Target, a pentatricopeptide repeat-containing protein from Pentapetalae (possibly one domain of it): MVSVSVSLSTNLTVNPSLKLSKQKSRQNPLNSTLKFLSKSGKLDEAFHLLLESQKSKTPIGSPNLESYTTLLHACISRKSLDHGQTLYLYLLKDNKSFLNNPILKSKFITLFSVCGLVDEARRVFENDIKEMGHLPESVWVAMAIGYSKNGKVKEALLVYCNMLSWGVEPGNFAFSVALKACSELLDLRIGKGVHAQIIKANEEPDQVVHNALLRLYTECGSFDAKSPSTLLSASPLYLLFCKMLSGW

Starting design, a 63-residue minibinder: MTEEQKKLLKRIEEVNKEVEKVIEEFFKKHPGGENFTKEEFKEFRRKLSELGDEYEDAAFLYL

A model of the two together, with the target as the first chain:
Amino acid sequence: MVSVSVSLSTNLTVNPSLKLSKQKSRQNPLNSTLKFLSKSGKLDEAFHLLLESQKSKTPIGSPNLESYTTLLHACISRKSLDHGQTLYLYLLKDNKSFLNNPILKSKFITLFSVCGLVDEARRVFENDIKEMGHLPESVWVAMAIGYSKNGKVKEALLVYCNMLSWGVEPGNFAFSVALKACSELLDLRIGKGVHAQIIKANEEPDQVVHNALLRLYTECGSFDAKSPSTLLSASPLYLLFCKMLSGW
Amino acid sequence: MTEEQKKLLKRIEEVNKEVEKVIEEFFKKHPGGENFTKEEFKEFRRKLSELGDEYEDAAFLYL
Repeated sequence: MVSVSVSLSTNLTVNPSLKLSKQKSRQNPLNSTLKFLSKSGKLDEAFHLLLESQKSKTPIGSPNLESYTTLLHACISRKSLDHGQTLYLYLLKDNKSFLNNPILKSKFITLFSVCGLVDEARRVFENDIKEMGHLPESVWVAMAIGYSKNGKVKEALLVYCNMLSWGVEPGNFAFSVALKACSELLDLRIGKGVHAQIIKANEEPDQVVHNALLRLYTECGSFDAKSPSTLLSASPLYLLFCKMLSGW
Repeated sequence: MTEEQKKLLKRIEEVNKEVEKVIEEFFKKHPGGENFTKEEFKEFRRKLSELGDEYEDAAFLYL
């Protein structure tokens, strides 16, 4: 059986206009200058340059994906909501296709989430409901972590569950955020479901996923938290530890 | 891949190694999952939680 996540490609792969724009923008000195200013932390200068370039309106002179990503990374680092919103409006006006690019979508979700605006992150996440099954796992996980970081633990878990319902295959980051949510909610039933998904996954769990499983069972389990000398040997924790030593 | 992404990926790898170390040390100190105090178990869980948070932080910025 071929899963939808296995057959899906990135927006860059299926969007020839994004590929063409990227190629043309590599020859544009705007790209090197924007990247330099962003990496130097000179966001006001970078955004001044960006907005001045919009006035000239040359399609060949537009910034490429890497330039937007670098700008957005700098906005995230400084928690600069104003610059991030300016970039969002800039793209909405003349470069709307970039707002559906999963790399930028993930970064806008991250920006709004670190700034405490998780509802705005959700609106970015859902801006094209028809294409939700085509979003890569990384975008789903960014939204789930955004909820988790803002104390919206149930919402984080719901995003994980919805990702599964759309046929998107979870990776280690998805497992980690889902198990963390289960631990915080003390929901062992759903957590055991995530554990079963990890066992069936084609990808070997990393040590952090093992850590998240251990947290789940130590915080939720009937493993005797009232007796400090409790036998772990009969518990899921010991079995999980033995599997970590022998590999999966 | 940017220089920032390379640093984040390296941090994720470092967190994974530390998790392995913490789990190994606990079960070496408490063979068979026996003979640990309530305070030792609480500290073990605290270390697991802290490392999980560090991973999530790095993953969030990496994605």

The site runs across a series of target helices. The binder's first helix meets the target around D206 and Q207, while its second passes N211, K180 and K149 and ends near a largely hydrophobic patch that includes A142, I145 and F173. Throughout, residues numbered up to 63 are the binder's, and higher numbers are the target's.

All structures and binding effects here are computed, so however plausible, they remain unmeasured predictions. Each round modifies the best design so far, called the reference, and is compared with it.

## Round 1: F36Y

F36, in the loop between the binder's helices, has no steady contact with the target. With F36Y, the design is a better predicted binder and becomes the reference. Y36 hydrogen-bonds to the backbone of P228 and S229 and rests against both, as well as L232. The added hydroxyl probably gives the ring an anchor.

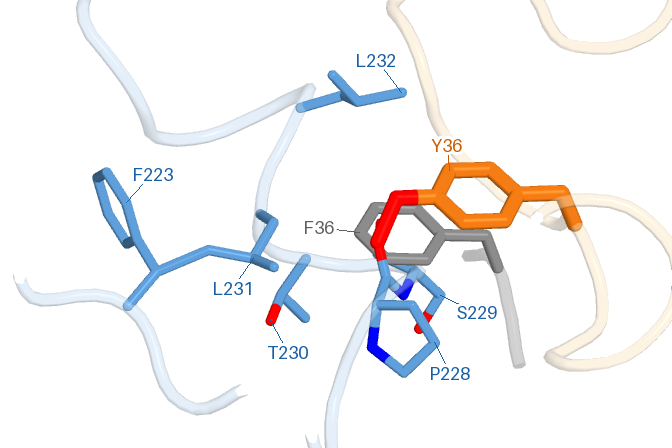
F36Y near target P228, S229 and L232, with the old side chain in gray, the new one in orange and target residues in blue. In every panel, a dashed line is a polar contact in that particular model; the description keeps to bonds found in a majority of the models.

## Round 2: I23V and Y55E

I23 makes no lasting contact, whereas Y55 lies against F173, S176 and V208 and hydrogen-bonds to D206. The variant is a much poorer predicted binder. V23 reaches M244, and E55 touches V208 and hydrogen-bonds to N211, but the binder shifts and N16 loses its bonds to D206 and Q207. Replacing a ring with a negative charge near acidic D206 is a likely cause, though I23V may contribute.

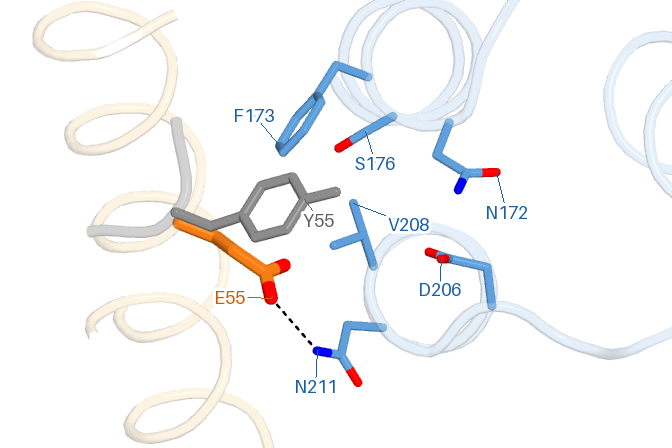
Y55E with target F173, S176, D206, V208 and N211.

## Round 3: E34K and L63E

E34 touches S233 from the loop. The terminal L63 contacts S138, V141 and F173, and its backbone hydrogen-bonds to S106. Together, the substitutions give a far poorer predicted binder, which cannot be placed reliably on the target. A carboxylate plausibly suits L63's hydrophobic surroundings badly, but the charge reversal at 34 cannot be excluded.

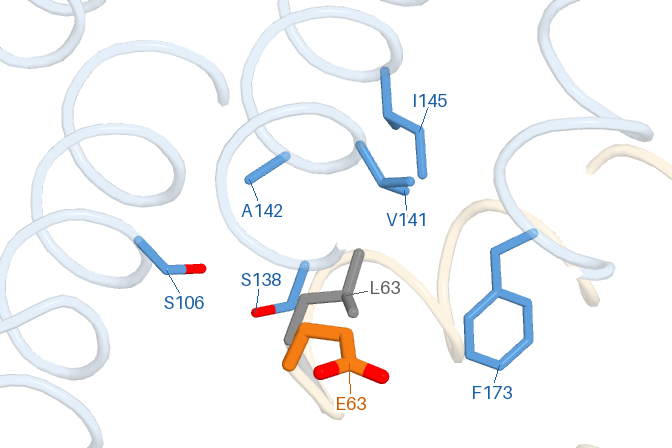
L63E with target S106, S138, V141 and F173.

## Round 4: L63R

This time only L63, the leucine beside V141 and F173, is replaced. The result is a much poorer predicted binder. R63 forms a salt bridge with E137 and still touches S138 and F173, but loses V141 and the backbone bond to S106. Both charged replacements fit the idea that this position needs a nonpolar side chain.

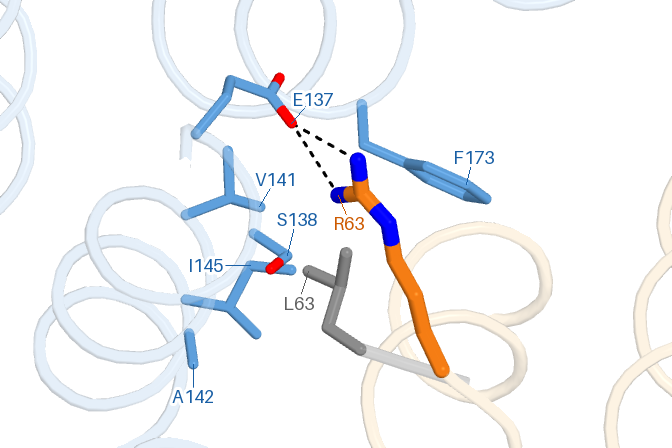
L63R with target E137, S138, V141 and F173.

## Round 5: N16S and Y36W

N16 hydrogen-bonds to D206 and to the backbone of Q207 and V208, while Y36 bonds to the backbone of P228 and S229. Changing both yields a far poorer predicted binder, with no dependable binding position. Serine may be too short to reproduce the amide's bonds, and tryptophan lacks the tyrosine hydroxyl. Either loss could be responsible.

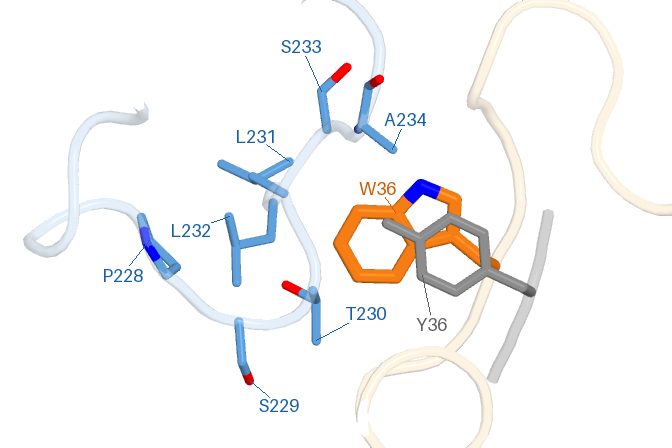
Y36W with target P228, S229 and L232.

## Round 6: K38E and F41Y

In the second helix, K38 has no steady target contact and F41 leans on L232. This pair makes a better predicted binder, and both substitutions enter the reference. E38 also stays clear of the target, and Y41 only grazes T218 and L237. The contacts do not explain the gain, and neither change can be credited alone.

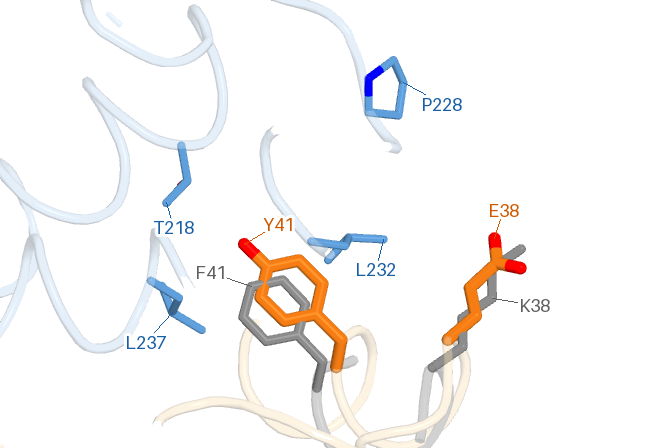
F41Y and K38E, with target T218, L232 and L237.

## Round 7: I23F and L48G

In the current reference, I23 touches F241 and L48 sits against N211. The new design is a better predicted binder, so both changes carry forward. F23 spreads across N211, L214, F241 and M244, and the backbone of G48 hydrogen-bonds to N211. Nearby, Y41 now bonds to T218, and R45 settles on L214, no longer close to the like charge of R215.

Glycine usually destabilizes a helix, but removing the leucine may make room for the larger ring to fill a hydrophobic patch. That cooperation is an inference, since neither substitution is tested alone.

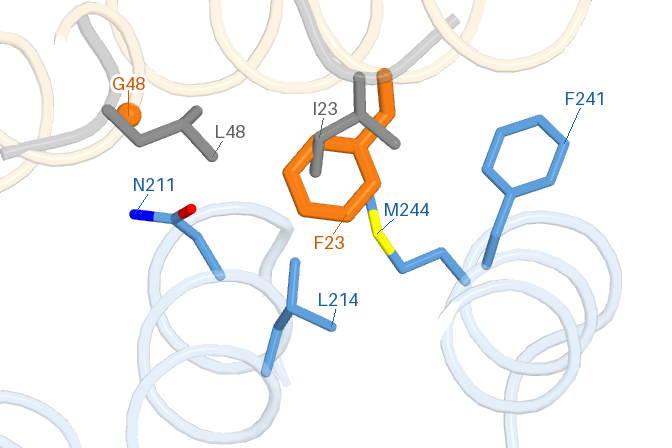
I23F and L48G with target N211, L214, F241 and M244.

## Round 8: D53W

D53 forms a salt bridge with K180. Tryptophan here makes the design a much poorer predicted binder. W53 hardly reaches K180, and the R45 contact with L214 and the F60 backbone bond to T110 also disappear. The large ring apparently offers little in exchange for the charge pair.

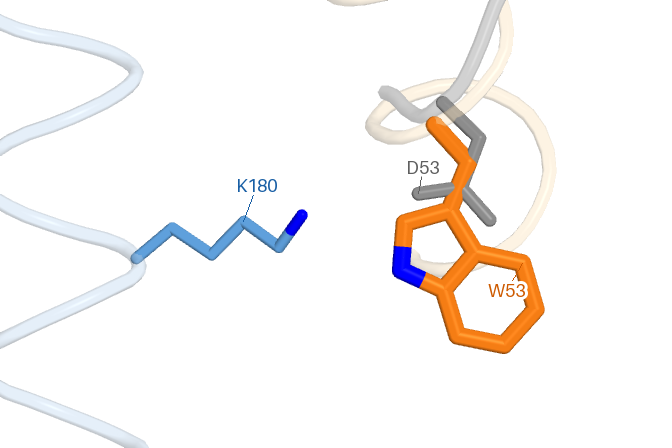
D53W beside target K180.

## Round 9: A59G

The methyl group of A59 rests on F173. Without it, the design is a far poorer predicted binder. G59 only brushes F173, and R45 again leaves L214. Lost hydrophobic contact and a more flexible helix may both matter. Unlike G48, this glycine gains no backbone bond to the target.

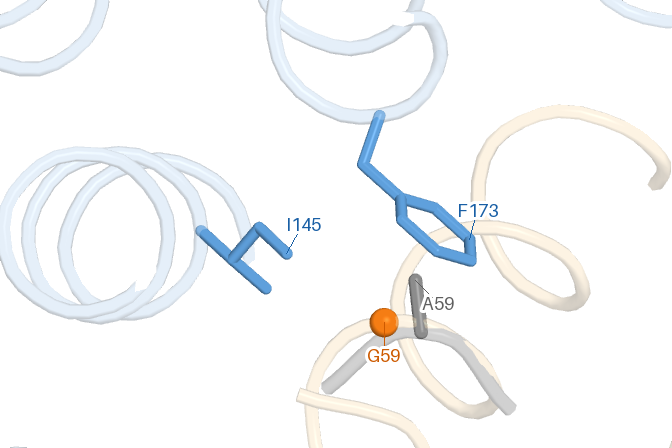
A59G with target I145 and F173.

## Round 10: E20L and Y41W

E20 lies against Q207, and Y41 hydrogen-bonds to T218. A much poorer predicted binder results, and its placement is too uncertain to assign contacts. Tryptophan removes the hydroxyl and adds bulk, while leucine puts a nonpolar group beside a polar glutamine. The two effects cannot be separated.

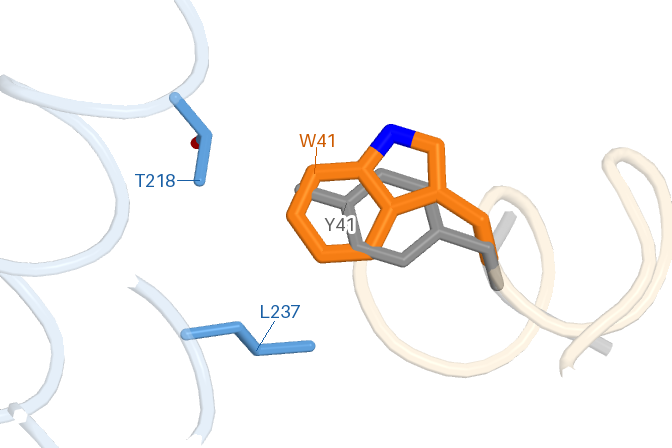
Y41W near target T218 and L237, with the variant overlaid on the earlier design's pose.

## Round 11: N16D and F60V

N16 bonds to D206 and the neighboring backbone. F60 nestles among T110, S113, V114, A142, I145, G146 and K149. The double substitution is a far poorer predicted binder. D16 keeps the bonds to the target backbone but sets its negative charge beside D206, and V60 retains only T110 and I145 from the ring's pocket. Repulsion and an underfilled pocket are both plausible causes.

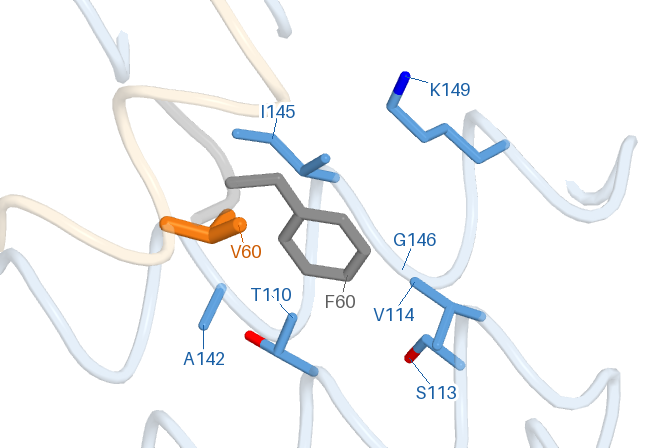
F60V with target T110, S113, V114, A142, I145, G146 and K149.

## Round 12: Y55W

Y55 combines contact with F173, S176 and V208 and a hydrogen bond to D206. On its own, Y55W gives a much poorer predicted binder. W55 keeps the packing on F173, S176 and V208 and adds V177, but no longer bonds to D206. N16 loses its bond to D206 too, as does Y41 to T218. Along with round 2, this suggests that tyrosine's particular shape and hydroxyl both count.

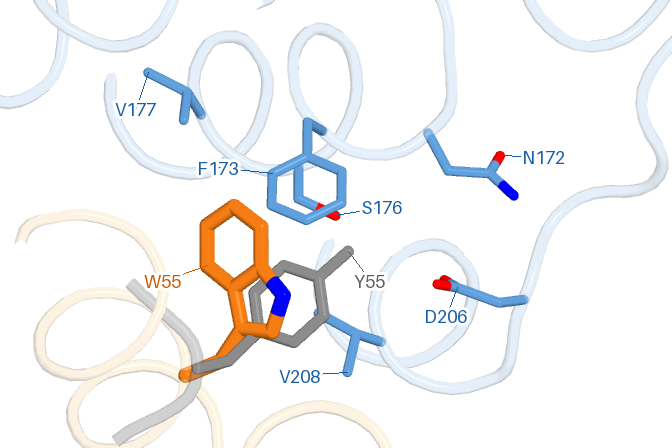
Y55W with target F173, S176, V177, D206 and V208.

## Round 13: E56D

E56 touches I145, hydrogen-bonds to S148 and forms a salt bridge with K180. Shortened by a methylene, it leaves the design a far poorer predicted binder. D56 still pairs with K180, but bonds to S176 and no longer reaches S148 or I145. Since the charge is unchanged, length seems to be what matters.

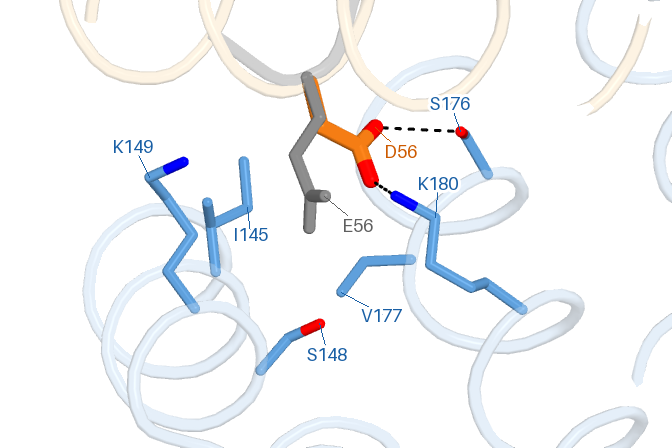
E56D with target I145, S148, S176 and K180.

## Round 14: E56D and L61K

The substitution at E56, which contacts I145, S148 and K180, is now paired with one at L61, whose backbone bonds to K107. This too is a much poorer predicted binder. D56 behaves as before, and K61 preserves the backbone bond. E56D alone could account for the decline, so the round reveals little about lysine at 61.

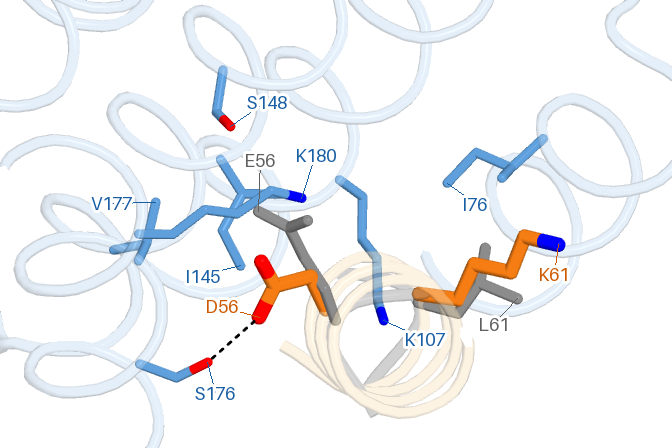
E56D and L61K with target K107, I145, S148, S176 and K180.

## Round 15: V19L and A59M

V19 touches Q207, and A59 touches F173. With both enlarged, the design is about as good a predicted binder as the reference, which stays in place. L19 extends to V208 and N211, and M59 adds I145. However, the D53 salt bridge with K180 and the Y55 contact with S176 are lost, so gains and losses may cancel.

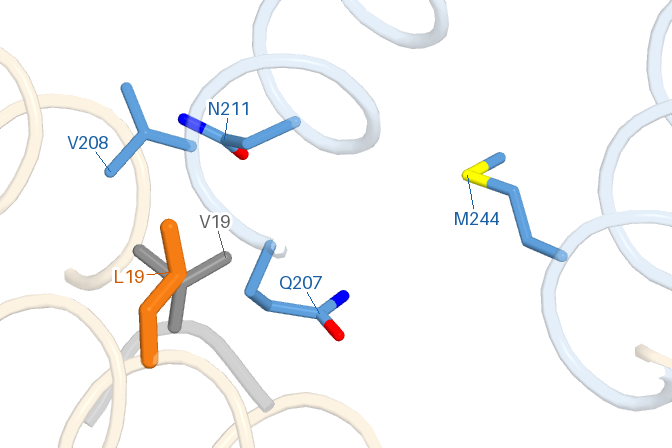
V19L with target Q207, V208 and N211.

## The final design

The best design is the reference from round 7: MTEEQKKLLKRIEEVNKEVEKVFEEFFKKHPGGENYTEEEYKEFRRKGSELGDEYEDAAFLYL

It carries I23F, F36Y, K38E, F41Y and L48G, and is a far better predicted binder than the start, with a confidently modelled interface. Y36 shows no steady target contact in this final model, so its early bonds may not persist.

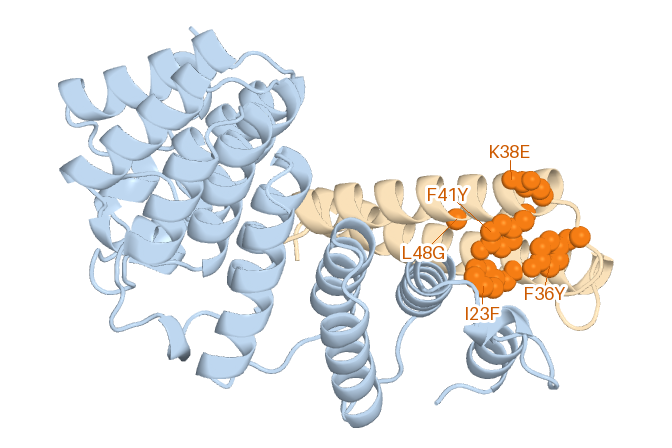
The final complex, with the target in pale blue, the binder in pale orange and side chains that differ from the start as orange spheres.

## What this target wants

At the binder's C-terminal end, the predictions favor nonpolar side chains: leucine at 63, at least a methyl at 59 against F173 and, judging from a paired change, phenylalanine at 60. In the middle they favor specific polar matches, with aspartate at 53 for K180, glutamate at 56 to reach S148 and I145 as well, and tyrosine at 55 for D206. Asparagine at 16 also suits D206, though it is never varied alone.

Toward L214 and F241, the favored arrangement combines phenylalanine at 23, glycine at 48 and tyrosine at 41, although their separate contributions are unresolved. The predictions argue against charge at 63, glycine at 59, aspartate at 56 and tryptophan at 53 or 55, and less directly against acidic side chains beside D206.